# Side Chains at the Interface of a Minibinder and a DUF6916 Protein

The target, a DUF6916 domain-containing protein from Hoeflea: MSADLTVEHFEPLQDRGFTVISADPAQELRLVEVERKGHGERPGGAFSLLWQSSSGAVLPQGIYTMRNEALGEFGVFIVPVGASEAGVRYEAIFA

The starting design, a minibinder of 82 residues: MTMLQILIQQLAELLNRFNAGDDRDEIFRELYEVARQYKEEVKKGGLPEDEVEFFKSVVIYLVIKGEDYGQPGLDEIRAFLQ

Predicted structure:
Amino acid sequence: MSADLTVEHFEPLQDRGFTVISADPAQELRLVEVERKGHGERPGGAFSLLWQSSSGAVLPQGIYTMRNEALGEFGVFIVPVGASEAGVRYEAIFA
Amino acid sequence: MTMLQILIQQLAELLNRFNAGDDRDEIFRELYEVARQYKEEVKKGGLPEDEVEFFKSVVIYLVIKGEDYGQPGLDEIRAFLQ
């Protein structure tokens, strides 16, 4: 499970690629924002992540498996929070 | 359907309403009741780990969004997840 992930695991990965491997077809996302939140009980503090897809396809909110070369595979709950000509943005919150 | 599965369906509907920009006070009042009922189910034990993980993830997502704009009553909701 992703219980051990911290904001410090993600901060060096801004602008790097993540693959939603549990989607069909798989979706390629770029990590565009890592924001520390001052609330929650997660060791190291709560944080939010924002990804950008270039695909017009919208993944419904849910738990997906992502892969990143630095982190390997992890589960994450994501929510589509915006769509534009540039693609879809997804948010996750770790708390 | 189990009670937890019913609560998960209710929670998914609340998230859809939140994303649609529906009345936030109403959504968070309903979230309080869903979280309260979840606590009662936890007391019974035997809940599937993956369903608990999903339920908590969605509740926490909404709580953190509520904190961003100062929604009252979030501490009580968070407490039901313990």
């Amino acid at each position: 499970m992703s219980a051990d992930l911290t904001v410090e695991h993600f901060e060096p990965l801004q602008d790097r690629g993540f693959t939603v491997i549990s989607a069909d077809p798989a979706q390629e996302l770029r990590l565009v924002e890592v924001e520390r939140k001052g609330h929650g009980e997660r060791p190291g503090g709560a944080f939010s992540l924002l990804w950008q897809s270039s695909s017009g396809a919208v993944l419904p909110q849910g738990i997906y498996t992502m892969r990143n070369e630095a982190l390997g595979e992890f589960g994450v709950f994501i929510v589509p929070v915006g769509a534009s000509e540039a693609g879809v943005r997804y948010e996750a919150i770790f708390a | 359907m189990t009670m937890l599965q019913i609560l998960i369906q209710q929670l998914a509907e609340l998230l859809n309403r939140f994303n649609a920009g529906d009345d936030r006070d109403e959504i968070f009042r309903e979230l309080y009741e869903v979280a309260r009922q979840y606590k009662e189910e936890v007391k019974k034990g035997g809940l599937p780990e993956d369903e608990v993980e999903f339920f908590k993830s969605v509740v926490i997502y909404l709580v953190i969004k509520g904190e961003d704009y100062g929604q009252p009553g979030l501490d009580e909701i968070r407490a039901f997840l313990q």

The target's strands offer a hydrophobic surface of Ile63, Phe77, Val79 and Ile93, along with the charged Glu91. Its loops add Lys37, His39, Glu41, Gln61 and Ala95. The binder lays helix 3 across this site, while helix 1 meets the target around Gln61.

Nothing here has been assayed: the structures and all effects on binding are a model's predictions. We compare each candidate with the working design, the best one so far, beginning with the starting sequence.

## L15Q and E53K

Are L15Q and E53K bad news for binding? Yes, predicted binding suffers. Leu15, on binder helix 1, rests against the target's Gln61 and Phe77, while Glu53, on helix 3, only grazes target Met1. The candidate cannot be placed reliably. A polar glutamine may suit the aromatic ring poorly, but we cannot separate that from the charge reversal.

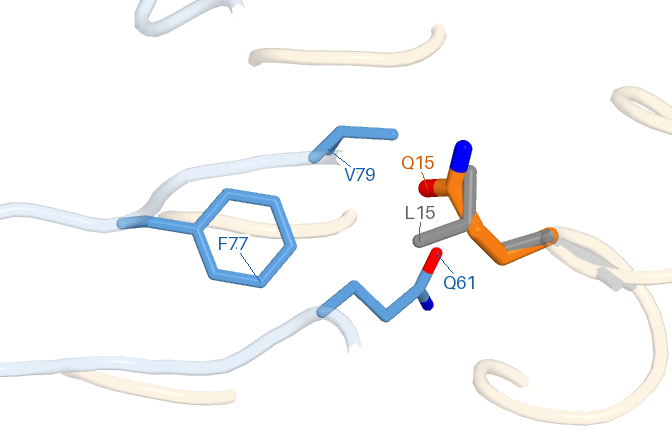
L15Q beside target Gln61, Phe77 and Val79, with the old side chain gray, the new one orange and target residues blue. Dashes in these pictures mark polar contacts in a single prediction; the text counts only contacts that most of the models share.

## N19D and D68A

Any binding penalty from N19D with D68A? Yes, a penalty is predicted. Binder Asn19 hydrogen-bonds to target Gln61, and binder Asp68 forms a salt bridge with target Lys37. No dependable arrangement emerges afterward. Alanine cannot keep the bridge, and aspartate brings charge near a hydrophobic surface, so either could be responsible.

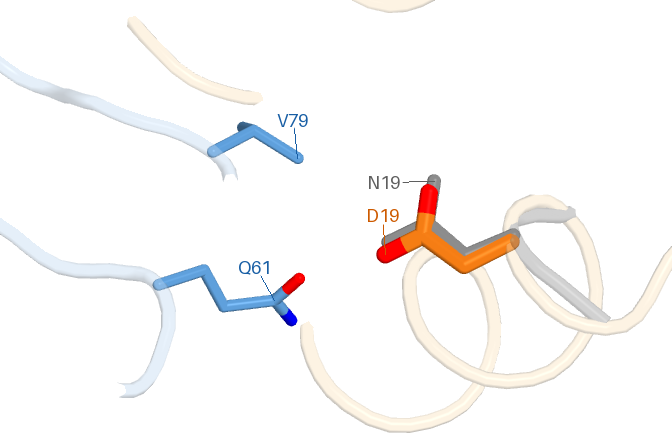
N19D, overlaid on the earlier design's pose, with target Gln61 and Val79.

## Y61W

Which binds more tightly, the Y61W candidate or the working design? The working design, by prediction. Binder Tyr61 touches the target's Phe77, Val79, Ile93 and Glu91, hydrogen-bonding to the last. With tryptophan, the docking is uncertain. Its larger ring system lacks the hydroxyl and probably fits this partly polar spot less well.

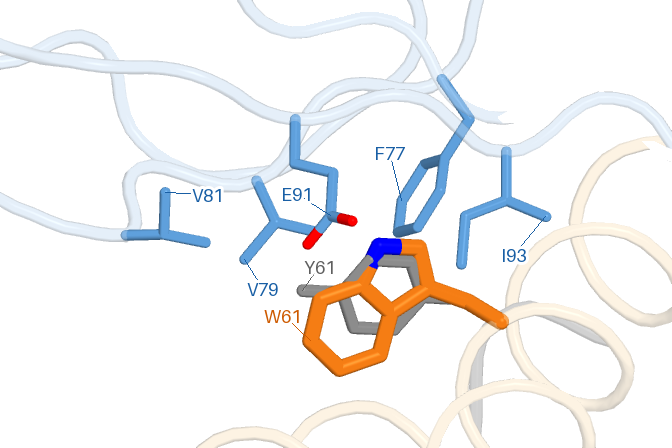
Y61W among target Phe77, Val79, Val81, Glu91 and Ile93.

## I64V and K65R

Do I64V and K65R make a stronger or weaker binder? Neither; the computed result is about on par. Binder Ile64 contacts target Lys37, Ile93 and Ala95, whereas valine reaches only Ile93. Arginine at binder position 65 preserves lysine's salt bridge to target Glu91 and its contact with Ile93. The essential chemistry seems intact, but neither substitution is carried forward.

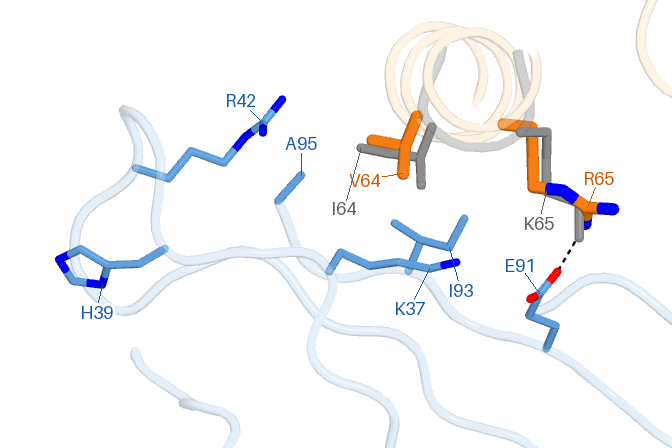
I64V and K65R near target Lys37, Glu91, Ile93 and Ala95.

## N16Q and E67Q

Do N16Q and E67Q spell trouble for binding? Yes, it is expected to weaken. Binder Asn16 hydrogen-bonds to target Gln61, and binder Glu67 leans on and hydrogen-bonds to target His39. Glutamine could make such bonds in principle, but the candidate has no trustworthy placement in which to look for them.

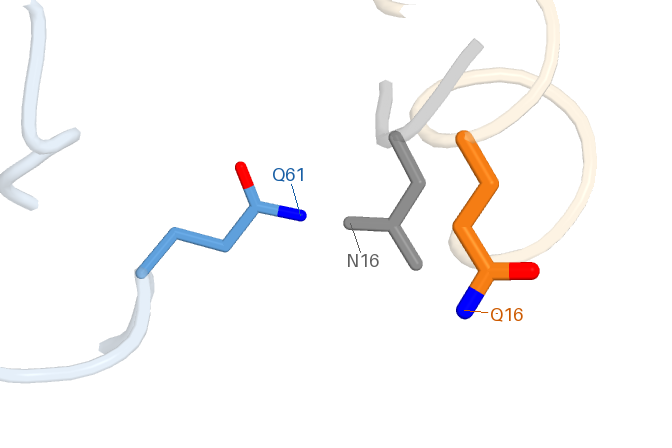
N16Q next to target Gln61.

## N16Q

Is there a penalty for N16Q alone? Yes, modelled binding drops, so this substitution can do harm without E67Q. Again the binder's position is unresolved. Glutamine carries the same amide one carbon farther out, which suggests that the bond to target Gln61 depends on asparagine's shorter reach.

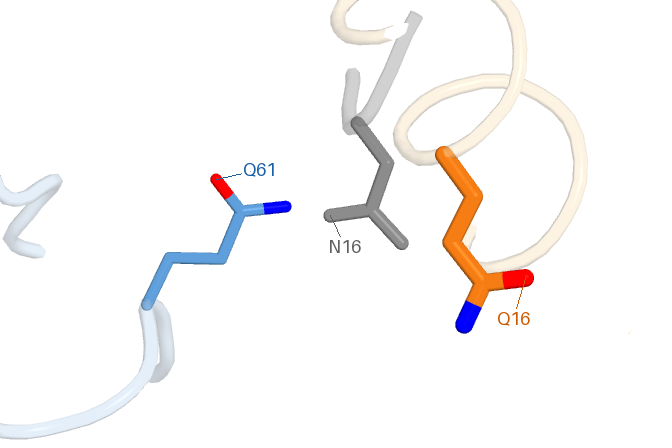
N16Q and the target's Gln61.

## K65V

Compare K65V with the working design: which holds the target more tightly? The working design is predicted to. The candidate yields no convincing complex. Short, uncharged valine cannot reproduce binder Lys65's salt bridge to target Glu91 and may also fall short of target Ile93, both of which arginine reaches.

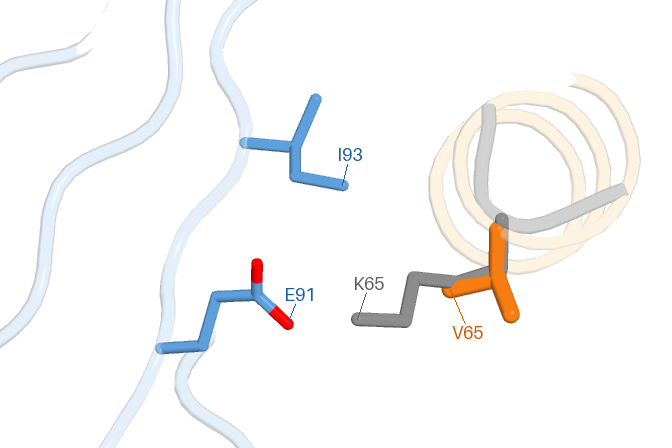
K65V, superimposed on the earlier design's pose, with target Glu91 and Ile93.

## V58F and K65F

Is the candidate with V58F and K65F stronger or weaker? Weaker, in the model. Binder Val58 sits against target Phe77, where a ring might be crowded, and phenylalanine at binder position 65 removes the charge facing target Glu91. With two substitutions and no reliable geometry, both explanations remain guesses.

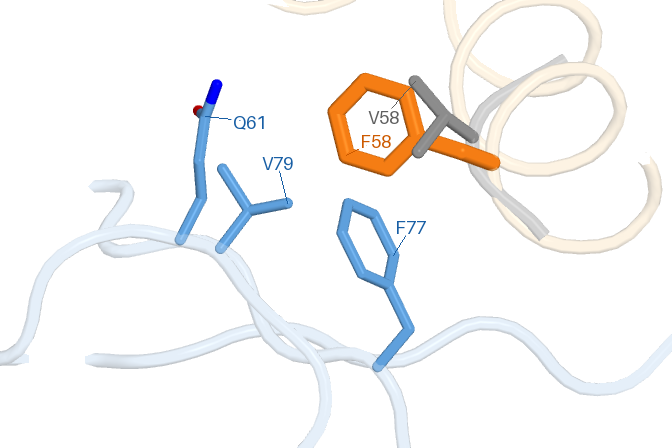
V58F, laid over the earlier design's pose, with target Gln61, Phe77 and Val79.

## N19L

Is N19L bad news for binding? No, very good news: predicted binding rises sharply. On binder helix 1, Asn19's hydrogen bond to target Gln61 gives way to leucine's contact with target Val79. Covering nonpolar surface plausibly earns more than a hydrogen bond that must compete with water. This candidate becomes the working design.

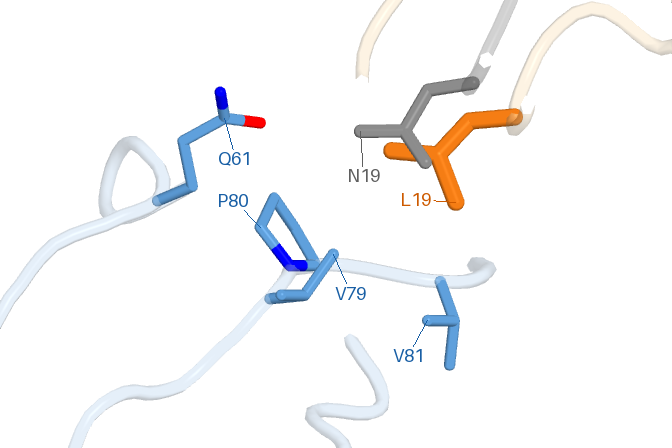
N19L with target Gln61, Val79, Pro80 and Val81.

## E53R

Does E53R carry a binding penalty? None is predicted, and no bonus either. In the current working design, binder Glu53 touches target Ile63 and hydrogen-bonds to the backbone of target Met1. Arginine keeps only the Ile63 contact, suggesting that neither the bond nor the sign of the charge matters much. Glu53 stays.

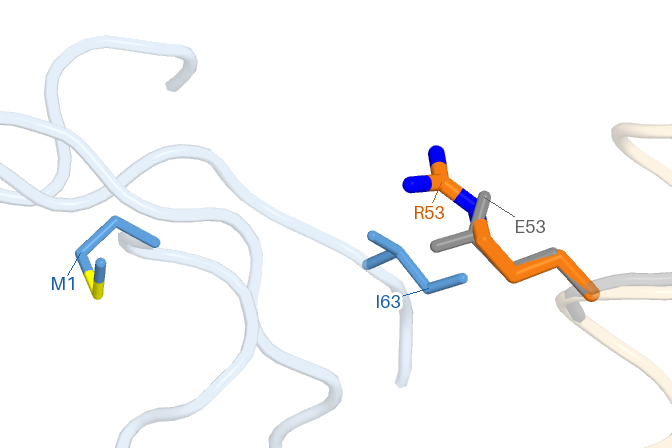
E53R near target Met1 and Ile63.

## Q82A

Set Q82A beside the working design: which binds more tightly? Neither; they look equivalent in the prediction. Gln82, the binder's last residue, merely brushes target Glu41, and alanine makes no lasting contact. There seems to be little to lose here, and the working design is unchanged.

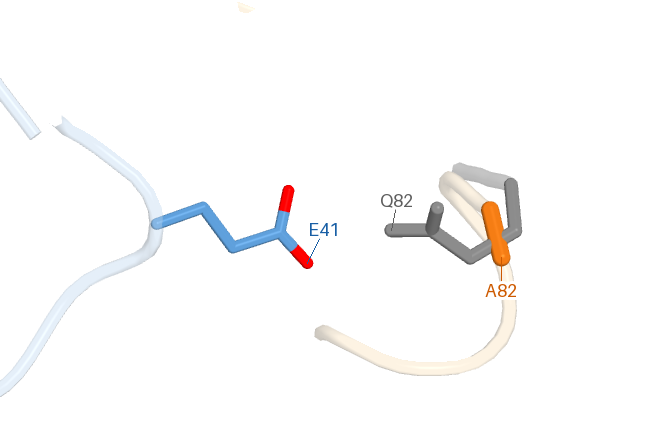
Q82A near target Glu41.

## I60L and Y61H

Is binding stronger or weaker with I60L and Y61H? Far weaker, as computed. Binder Ile60 only skims target Ala95, while binder Tyr61 spans the hydrophobic strands and bonds to target Glu91. The candidate has no credible docking. The smaller, more polar histidine is the likelier cause, though neither substitution is tested alone.

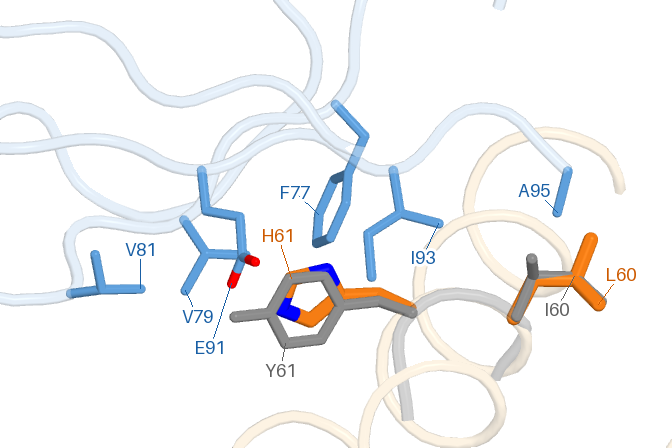
Y61H and I60L, overlaid on the earlier design's pose, with target Phe77, Val79, Glu91, Ile93 and Ala95.

## S57M

Does S57M hurt binding? Yes, predicted binding suffers badly. Ser57, on binder helix 3, lies against target Phe77, and methionine reaches target Ile63 as well. Elsewhere, however, binder Glu53, Tyr61 and Ile64 lose touch with target Ile63, Phe77 and Ala95, respectively. The longer side chain may wedge the helix out of its seat.

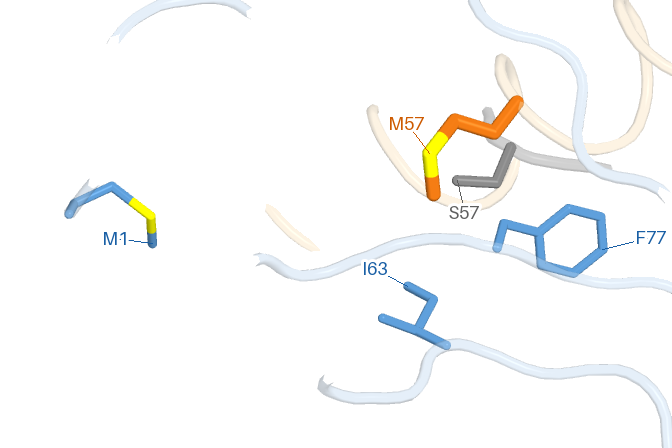
S57M with target Met1, Ile63 and Phe77.

## S57I and Q82Y

Any cost to binding from S57I with Q82Y? Yes, the model predicts one. Isoleucine keeps serine's contact with target Phe77, and tyrosine turns a glancing touch on target Glu41 into packing and a hydrogen bond. Yet binder Glu53 again leaves target Ile63. Crowding at position 57 would fit both this candidate and S57M, although tyrosine's share is unknown.

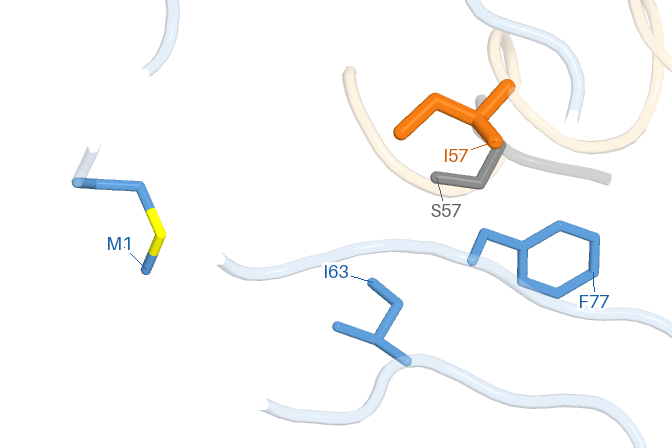
S57I with target Met1, Ile63 and Phe77.

## E67R

Between E67R and the working design, which is the tighter binder? The E67R candidate, by prediction. Binder Glu67 has no steady partner in the working design. Arginine just reaches target Glu41, and Arg78, on binder helix 4, now settles against that same glutamate. Replacing negative charge with positive near an acidic loop residue probably helps. E67R is carried forward.

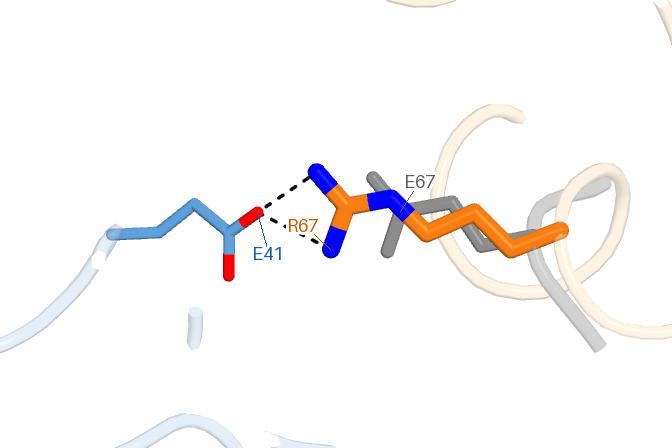
E67R near target Glu41.

## F54W

Is the F54W candidate a stronger or weaker binder? Weaker, the model says. On binder helix 3, tryptophan contacts target Ile63 and Phe77 just as phenylalanine does, so local contacts do not explain the result. Farther away, binder Arg78 loses its packing and salt bridge with target Glu41, perhaps because the bulkier ring shifts the binder.

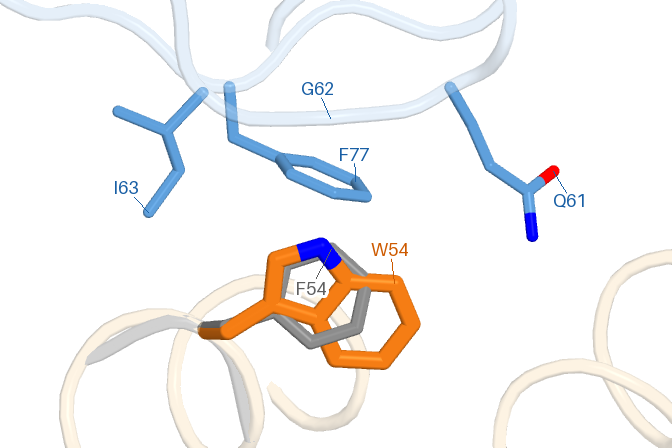
F54W with target Gln61, Gly62, Ile63 and Phe77.

## F54Y and I64A

Are F54Y and I64A bad news for binding? No, it is predicted to improve. Tyrosine retains phenylalanine's contacts with target Ile63 and Phe77, and also touches and hydrogen-bonds to target Gln61. Alanine keeps target Ile93 but gives up Lys37 and Ala95.

Meanwhile, target His39 gains packing from binder Arg67 and a hydrogen bond from binder Asp68, though binder Asp75 comes near the like-charged target Glu41. The hydroxyl may help, or alanine may let the loop approach; we cannot assign the credit. Both substitutions enter the working design.

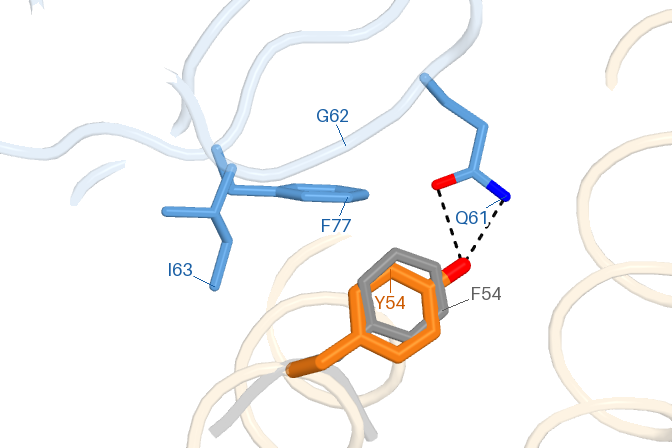
F54Y with target Gln61, Gly62, Ile63 and Phe77.

## Y54N and R78V

Any binding penalty from Y54N and R78V? Yes, one is expected. Where binder Tyr54 engages target Gln61, Ile63 and Phe77, asparagine hardly reaches Ile63. Valine loses binder Arg78's hold on target Glu41, and binder Arg67's salt bridge to it also disappears. These losses apparently outweigh any relief as binder Asp75 moves away from that glutamate.

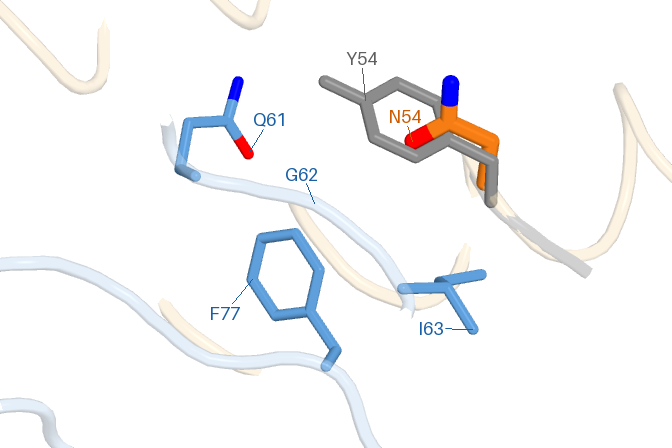
Y54N with target Gln61, Gly62, Ile63 and Phe77.

## Y54T and A64V

Which binds more tightly, the candidate with Y54T and A64V or the working design? The prediction favors the working design. Threonine reduces tyrosine's contacts to a faint touch on target Ile63. Valine reaches target Lys37 as well as Ile93, but binder Asp68 loses its bond to target His39, and binder Asp75 draws away from target Glu41. The missing ring is a plausible cause, though valine may contribute.

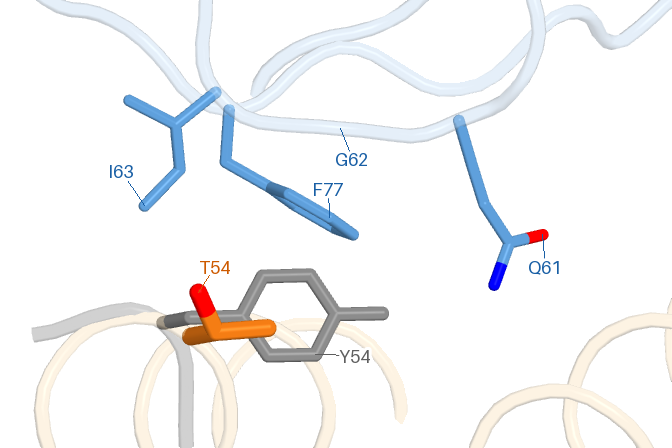
Y54T with target Gln61, Gly62, Ile63 and Phe77.

## What this target wants from a binder

The best design overall carries N19L, F54Y, I64A and E67R. Its predicted binding is far better than the starting design's, and its interface is modelled with confidence.

Its sequence: MTMLQILIQQLAELLNRFLAGDDRDEIFRELYEVARQYKEEVKKGGLPEDEVEYFKSVVIYLVAKGRDYGQPGLDEIRAFLQ

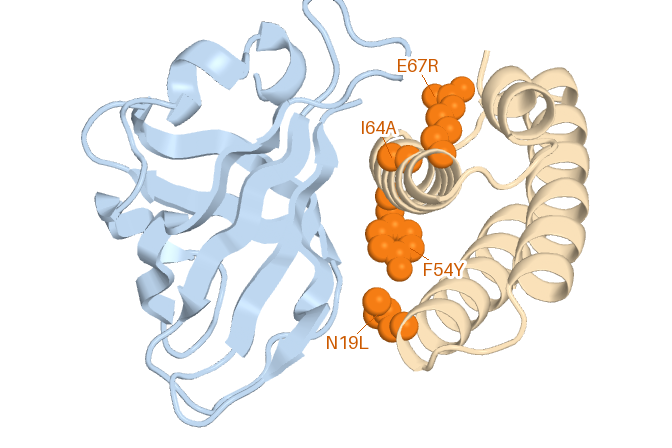
The whole final complex, with the target pale blue, the binder pale orange and side chains that differ from the start as orange spheres.

Against the target's strands, the predictions favor a binder helix 3 with tyrosines at 54 and 61, each covering hydrophobic surface while bonding to a polar neighbor, target Gln61 and Glu91 respectively. They also favor a long, positive side chain at binder position 65, either lysine or arginine, paired with target Glu91. Compact residues fill the spaces between: serine at 57, valine at 58 and, at least alongside Tyr54, alanine at 64.

On binder helix 1, the predictions favor leucine at 19 against target Val79, with Leu15 and Asn16 retained. Facing the target's Lys37, His39 and Glu41, they favor the complementary set of binder Arg67, Asp68 and Arg78. Binder positions 53 and 82 look more forgiving.

The predictions argue against extra bulk at 57, tryptophan at 54 or 61, and loss of the charge at 65. Small polar residues at 54 and histidine at 61 also look unfavorable, though they appear only alongside other substitutions. Judge each substitution across the whole interface, since a side chain can gain a contact while its neighbors lose theirs.